# Shaping a minibinder against a Kingella MarR regulator

The target is a MarR-family transcriptional regulator from Kingella, or possibly one domain of it. The site is formed mostly by helices and presents a mixture of aromatic, aliphatic and charged side chains.

Target sequence: METQTLMNKSPISEFDELCELCTLGQNLYAQWAKQNGFSANEFYVLYYLSMRSGSTQQEIAEEWSLPKQTVSAVCKQLHTKGLLQHSPGAADRREKRLSLTAHGKSVTLPMVEKLSAIEAQTAQQFGKENCTELIRQIRILLNLLADNMRA

The binder has 76 residues and meets this site with two helices.

Starting design: SAENAAKAEAEFQKMIALMKMVKKLLKQNYEKAKKRAKEVGDMEGLARAADQYFTVANSYFFLIRLKKQLLKQIYS

The two are predicted to dock like this:
Amino acid sequence: METQTLMNKSPISEFDELCELCTLGQNLYAQWAKQNGFSANEFYVLYYLSMRSGSTQQEIAEEWSLPKQTVSAVCKQLHTKGLLQHSPGAADRREKRLSLTAHGKSVTLPMVEKLSAIEAQTAQQFGKENCTELIRQIRILLNLLADNMRA
Amino acid sequence: SAENAAKAEAEFQKMIALMKMVKKLLKQNYEKAKKRAKEVGDMEGLARAADQYFTVANSYFFLIRLKKQLLKQIYS
């Protein structure tokens, strides 16, 4: 380990730096969504629904760890924009399923494809060997964290 | 190839399950830290637990996309 890293941070600070890097990554995606016309939460809901034929607001809230009220507000905004709709045949409003409209798909799928192309290029430049090592180390770290939190 | 795509998808689903388990454990730890702060005033423990949980929760989209693309590269 280079002396600069040790001089700047304690062992707890190094874990905090990992968290800061994750936040940076999330901010890059949030800014990218904004550049393409949507708040981060709007894009996450659109993305989630693009991968499914329908979903409840509860499922969306759980996937993104968002408050139910936040998801409800975002879904209302997207409905007003004509991008999502209630799934056909829904009986219970509290259990009603949501899906993308045709317009919602026409907006969302090109965004997802553009994002996927950026990510694929980045992964290719990073290289298969580096990808393998990174996934291995992330898996080790997450298992250790989970074990220690259960202890 | 179709075999490699299936392998990447299977590994992606395993990683998603692990990430969801870690997120759940961090949420539980945050809830315990809130209780301890209320009971004994451990505000440093609460701050640490909150930072860990909300960082993972708020970064979840990035983490999913990162892992999906890295696994696709590995099994390409």
């Amino acid at each position: 380990m280079e002396t600069q890293t040790l001089m700047n941070k304690s062992p707890i600070s190094e874990f905090d730096e990992l968290c800061e890097l994750c936040t940076l990554g999330q901010n890059l995606y949030a800014q990218w969504a904004k550049q393409n016309g949507f708040s981060a939460n709007e894009f996450y809901v659109l993305y989630y629904l693009s991968m499914r034929s329908g979903s409840t607001q509860q499922e969306i809230a759980e996937e993104w760890s968002l408050p139910k009220q936040t998801v409800s507000a975002v879904c209302k905004q997207l409905h007003t924009k004509g991008l999502l709709q209630h799934s056909p045949g829904a009986a219970d409003r509290r259990e009603k399923r949501l899906s993308l409209t045709a317009h919602g798909k026409s907006v969302t799928l090109p965004m997802v494809e553009k994002l996927s192309a950026i990510e694929a290029q980045t992964a290719q430049q990073f290289g298969k060997e580096n990808c393998t090592e990174l996934i291995r180390q992330i898996r080790i770290l997450l298992n250790l964290l989970a074990d220690n939190m259960r202890a | 190839s179709a075999e490699n795509a299936a392998k990447a998808e299977a590994e992606f689903q395993k990683m998603i399950a692990l990430m969801k388990m870690v997120k759940k454990l961090l949420k539980q730890n945050y809830e315990k830290a809130k209780k301890r702060a209320k009971e004994v005033g451990d505000m440093e423990g609460l701050a640490r637990a909150a930072d860990q949980y909300f960082t993972v929760a708020n970064s979840y989209f990035f983490l999913i996309r990162l892992k999906k693309q890295l696994l696709k590269q590995i099994y390409s």

All structures and outcomes here are computational predictions, and none has been checked by experiment. Each variant makes one substitution in the best design so far and is compared with that design.

## The acidic patches and the end of helix 2

Binder K20, on helix 1, forms a salt bridge with target E63. What happens with K20L? Predicted binding is weaker. The variant cannot be placed reliably on the target, so its contacts are unknown, though losing a positive charge beside a glutamate is a plausible cost.

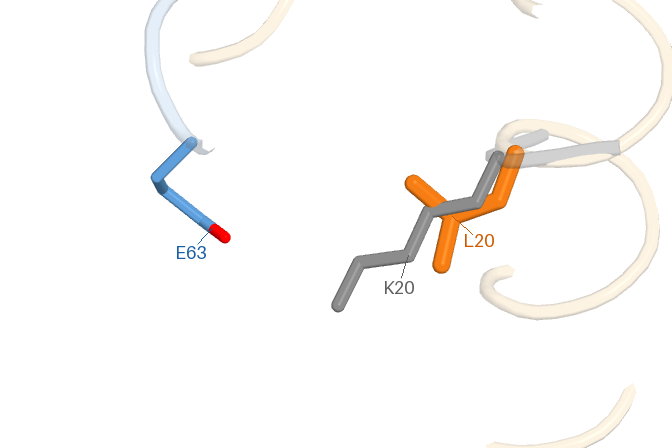
K20L near target E63, with the old side chain in gray, the new one in orange and the target residue in blue. In every panel, a dashed line is a polar contact in that particular model; the text goes by what most predictions agree on, which may be fewer bonds.

On helix 2, binder D51 has no consistent contact with the target. What does D51Y do? The modelled interface improves, and Y51 is carried forward. The tyrosine lies against target D16 and C19, and binder M15 now reaches target I135, although the K20 salt bridge is lost. The gain probably comes from replacing a negative charge near an acidic surface with a ring that can cover it.

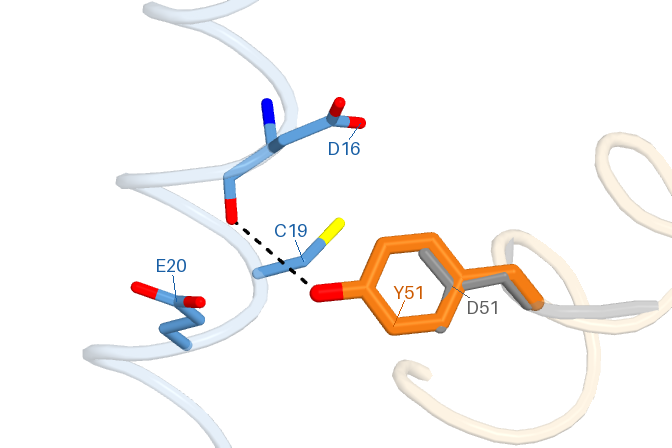
D51Y beside target D16, C19 and E20.

Near the end of that helix, binder I74 rests against target C131, T132 and I135. How does I74Y fare? It is strongly disfavored by the calculation. Tyrosine keeps only T132, while binder M15 and K67 lose target I135 and binder Q73 loses target Q124. The ring seems to fit poorly where a compact, branched side chain sat, disturbing its neighbours as well.

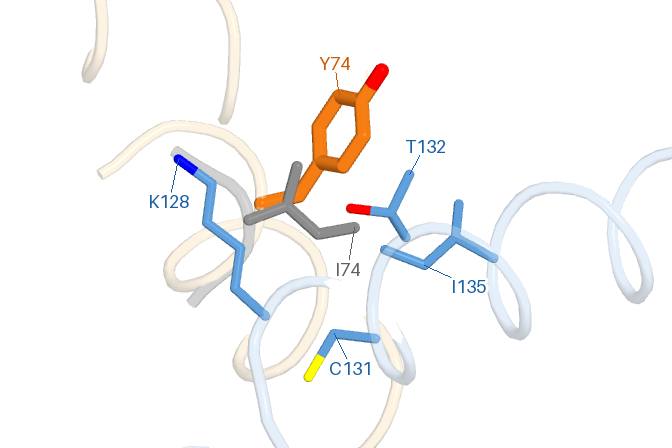
I74Y with target K128, C131, T132 and I135.

Binder K20 now only grazes target E63. What should we expect from K20Y? The modelled interface deteriorates. Tyrosine finds no lasting partner, and binder M15 and K67 come away from target I135. Since leucine and tyrosine both fall short, lysine's charge may help near this acidic patch even without a steady salt bridge.

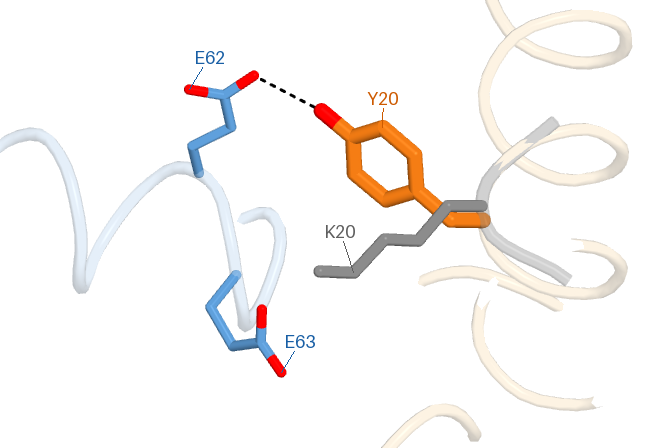
K20Y near target E62 and E63.

Binder L70 sits among target F126, C131, L134 and I135. How does the target respond to its isomer, in L70I? Predicted binding weakens. Isoleucine holds C131 and I135 but misses F126 and L134, and binder K67 loses target I135. The K20 salt bridge returns without making up the difference. Branching closer to the backbone probably denies isoleucine the reach that leucine has into this hydrophobic pocket.

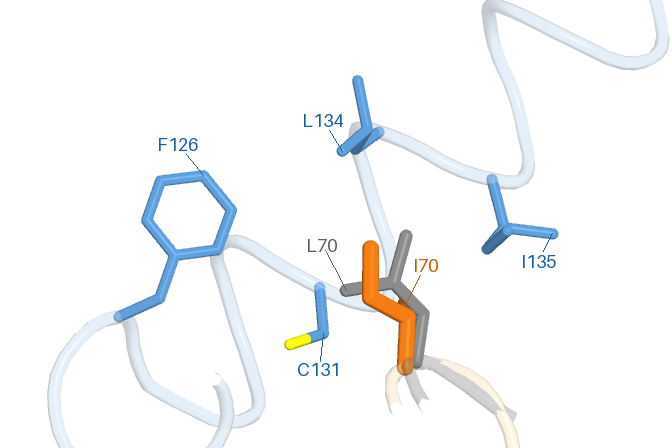
L70I among target F126, C131, L134 and I135.

Back on helix 1, binder I16 has no regular partner on the target. What follows from I16Y? Predicted binding is stronger, so Y16 joins Y51 in the best design so far. The tyrosine both leans on target E63 and hydrogen-bonds to it, and binder K23 adds a hydrogen bond to the backbone of target E62. A longer side chain with a polar tip appears to span a gap that isoleucine cannot.

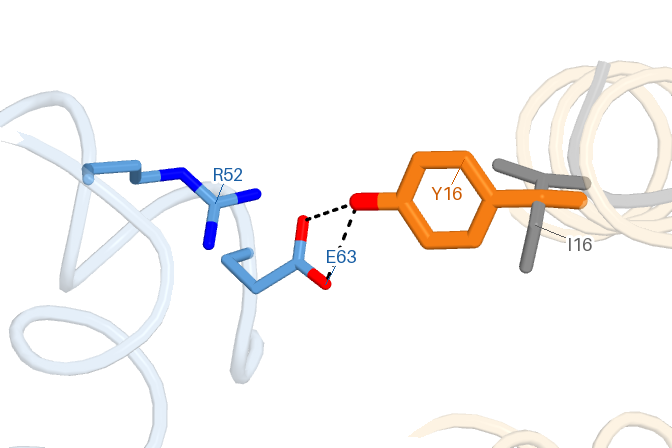
I16Y with target R52 and E63.

Binder L71 touches target I135. What is the effect of L71A? The modelled interface deteriorates sharply. Alanine makes no stable contact, binder M15 loses target I138, and binder K67 loses both target I135 and I138. Leucine likely supports a whole cluster of packing, so a residue can matter more than its own contacts suggest.

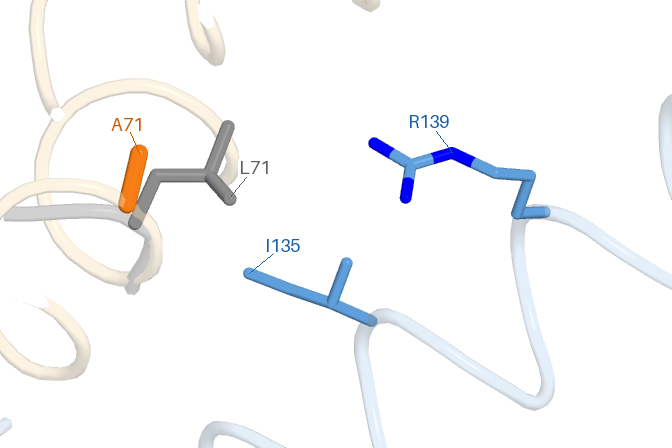
L71A near target I135 and R139.

## Around the aromatic centre

Binder Y60 lies against target W64. What comes of removing its hydroxyl with Y60F? The calculation disfavors it. Phenylalanine still meets W64 and nothing else changes, so the contacts leave this result unexplained.

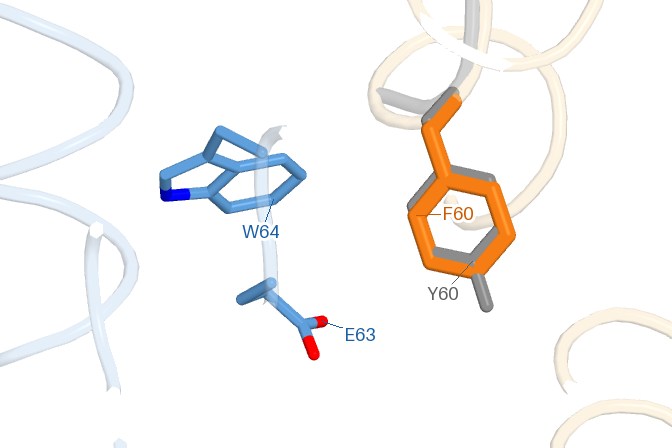
Y60F beside target E63 and W64.

Binder R65 runs along target Y29, Y47 and E119, hydrogen-bonds to target Y47 and S116, and forms a salt bridge with E119. Where does R65P leave the design? Predicted binding is far weaker, and no dependable arrangement of the complex emerges. Proline lacks arginine's charge and hydrogen-bond donors, and it also tends to break helices. Either could be responsible, and this variant cannot separate them.

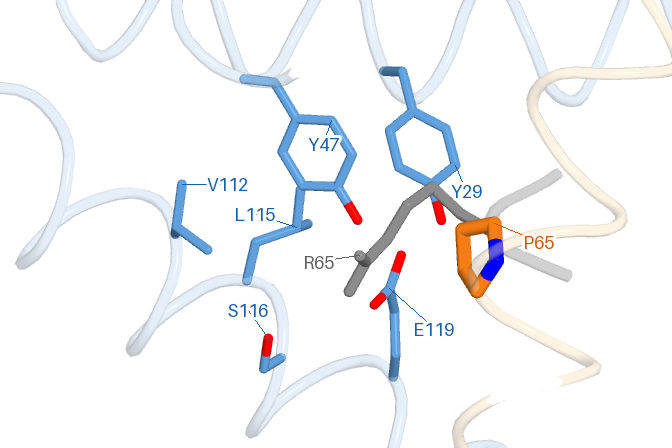
R65P with target Y29, Y47, V112, L115, S116 and E119.

Return to binder Y60 and its contact with target W64. How does the much smaller side chain of Y60S compare? Predicted binding drops. Serine still touches W64, but binder K23 loses its hydrogen bond to target E62, and binder M15 and K67 lose target I135. With phenylalanine also disfavored, the position may need ring and hydroxyl together, though no partner for the hydroxyl is evident.

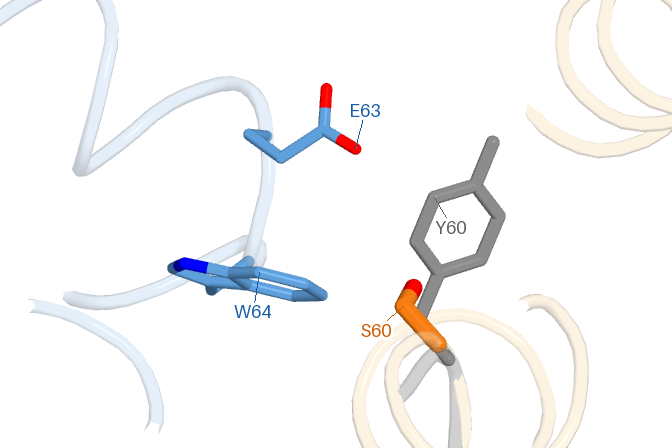
Y60S beside target E63 and W64.

Binder A57 makes only glancing contact with target W64 and S65. What happens when A57I enlarges it? The variant is disfavored by the calculation. Isoleucine settles against target S65, while binder K67 parts from target I138. A bulky hydrophobic group may be a poor match for this polar loop residue, and isoleucine also favors helices less than alanine does.

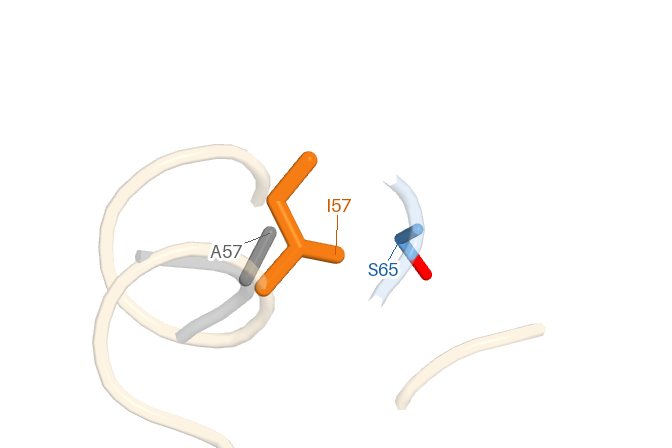
A57I next to target S65.

## Along the binding face of helix 2

Binder Q52 touches target F15 in the starting design but has no steady contact in the best design so far. What does Q52L bring? The calculation favors it, and L52 is kept alongside Y16 and Y51. Leucine packs against target F15, and a nonpolar side chain is presumably a better neighbour for that ring than a polar amide.

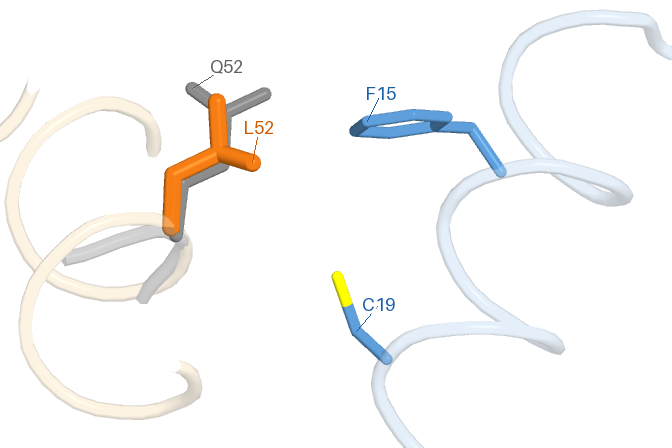
Q52L with target F15 and C19.

Binder I74 still sits against target C131, T132 and I135. What about I74H? Predicted binding is much weaker. Histidine touches and hydrogen-bonds to T132 but gives up C131 and I135. Binder M15, K67 and Q73 also lose target I138, I135 and Q124, respectively. Both rings tried here shed the same direct contacts, which suggests that aliphatic fit is worth more than an added hydrogen bond.

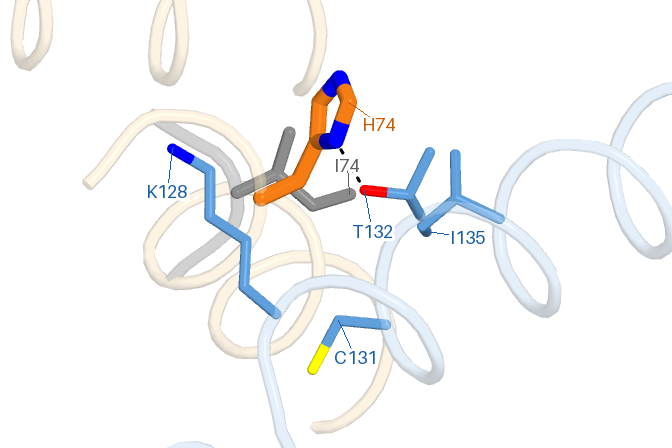
I74H with target K128, C131, T132 and I135.

Binder N58 hydrogen-bonds through its backbone to target Q26. How does N58Y perform? Predicted binding is essentially unchanged, and N58 stays. Tyrosine preserves the backbone bond, lies across target T23, Q26 and N27, and hydrogen-bonds to N27. Why these additions bring no gain is unclear; perhaps stripping water from a polar surface costs as much as they return.

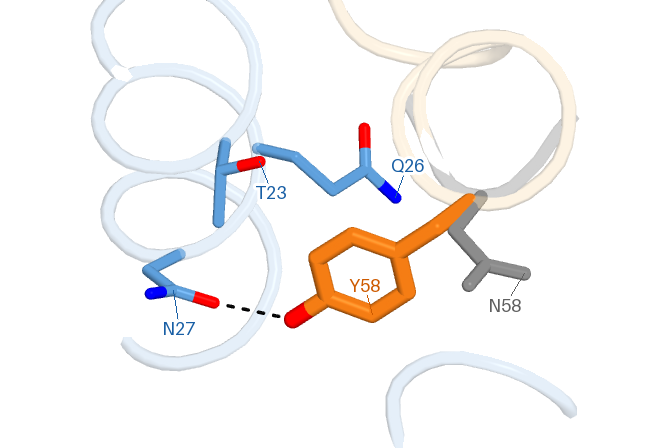
N58Y beside target T23, Q26 and N27.

Binder F61 occupies a pocket lined by target Y29, F43, Y44, Y47, W64 and L115. What is the result of F61L? The modelled interface deteriorates. Leucine keeps the aromatic partners but falls short of L115, and binder K67 loses target I138. It probably underfills a pocket that suits a broad, flat ring.

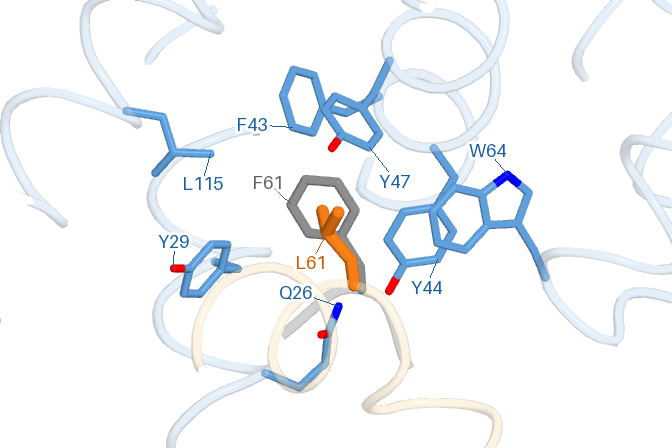
F61L among target Y29, F43, Y44, Y47, W64 and L115.

Binder K67 lies over target I135 and I138. Which way does K67V move the prediction? The modelled interface improves, and V67 is carried forward. Valine contacts only I135. Elsewhere, binder Y51 gains target I12, while binder M15 loses target I135 and binder F62 loses target C22. The contacts alone do not account for the gain, but removing a charge from hydrophobic surroundings may lower the cost of burying this surface.

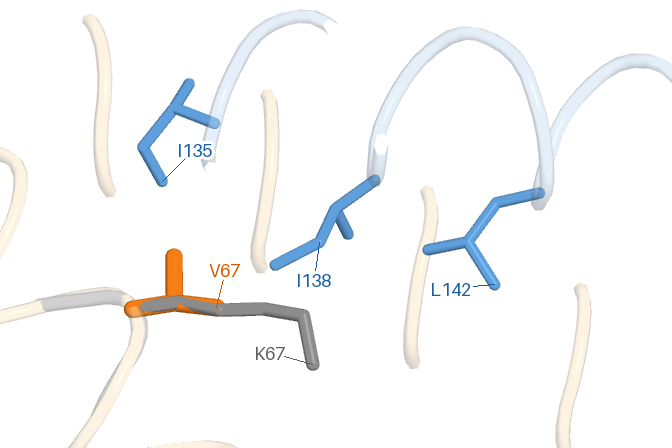
K67V near target I135, I138 and L142.

Binder Y51 now covers target I12, D16 and C19. What difference does Y51F make? The calculation rates the two about equally, so tyrosine remains. Phenylalanine retains D16 and C19 and lets go of I12. The earlier benefit of D51Y therefore seems to come from adding the ring, removing the charge, or both, with little owed to the hydroxyl.

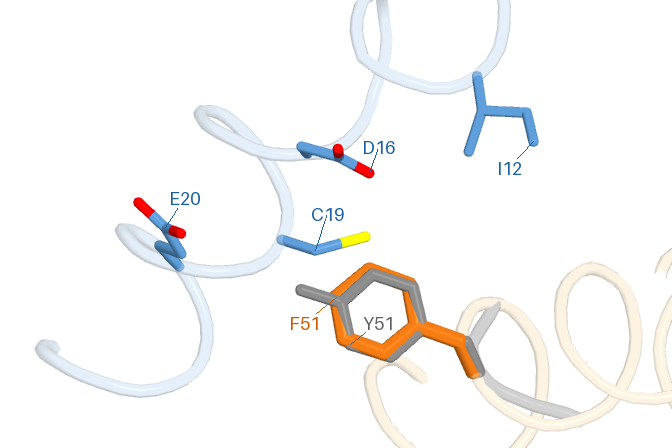
Y51F with target I12, D16, C19 and E20.

Binder F61 remains enclosed by target Y29, F43, Y44, Y47, W64 and L115. What if F61Y adds a hydroxyl? Predicted binding holds about level, and F61 is retained. Tyrosine meets the same residues. Binder R48 gains a hydrogen bond to the backbone of target I12 and binder F62 regains target C22, while binder R65 stops packing against target Y47. Set beside the leucine result, this suggests that the pocket prefers an aromatic ring and tolerates the hydroxyl.

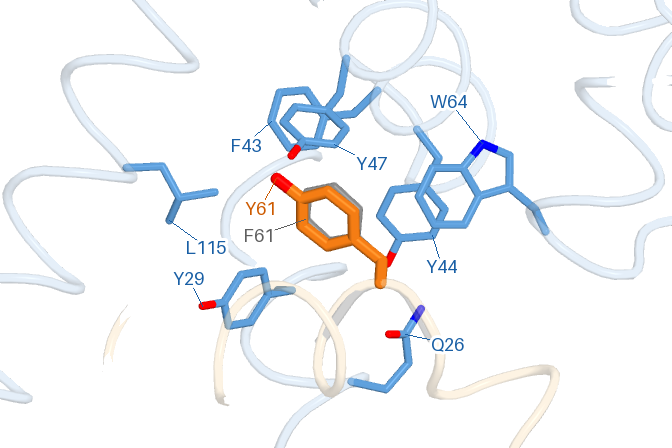
F61Y among target Y29, F43, Y44, Y47, W64 and L115.

## The whole interface

The best design overall combines I16Y, D51Y, Q52L and K67V. Its predicted binding is far stronger than that of the starting design, and its interface is modelled with confidence.

Final design: SAENAAKAEAEFQKMYALMKMVKKLLKQNYEKAKKRAKEVGDMEGLARAAYLYFTVANSYFFLIRLVKQLLKQIYS

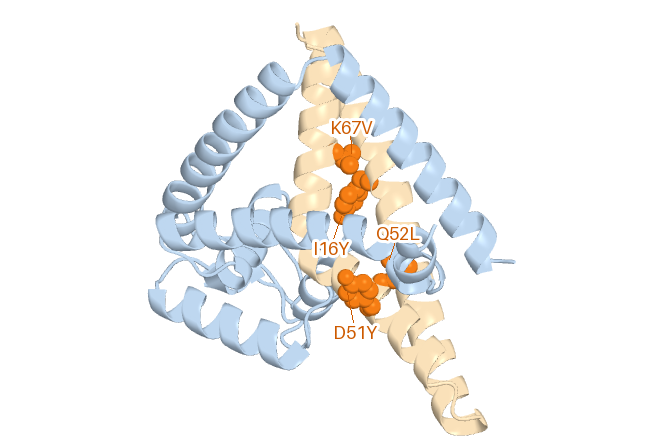
The final complex, with the target in pale blue, the binder in pale orange and the side chains that differ from the start as orange spheres.

What, then, does this target want from a binder? At the centre, the predictions favor phenylalanine or tyrosine at binder position 61, tyrosine at 60 and a small alanine at 57. They also favor keeping R65, with its links to target Y47, S116 and E119, although only proline is compared with it. Around target I135, they favor aliphatic side chains of particular shapes: valine at binder position 67, leucine at 70 and 71, and isoleucine at 74.

Toward the edges, the predictions favor a tyrosine at binder position 16 that reaches target E63, a lysine nearby at 20, and an aromatic ring in place of aspartate at 51. Leucine is preferred to glutamine at 52, although its contact with target F15 does not persist in the final model.

The changes most worth avoiding, by these calculations, are proline at binder position 65, trimming 71 to alanine, and a ring at 74. Extra contact is no guarantee of stronger predicted binding, as positions 57 and 58 show, so each side chain is best judged by how its shape and polarity suit the surface it faces.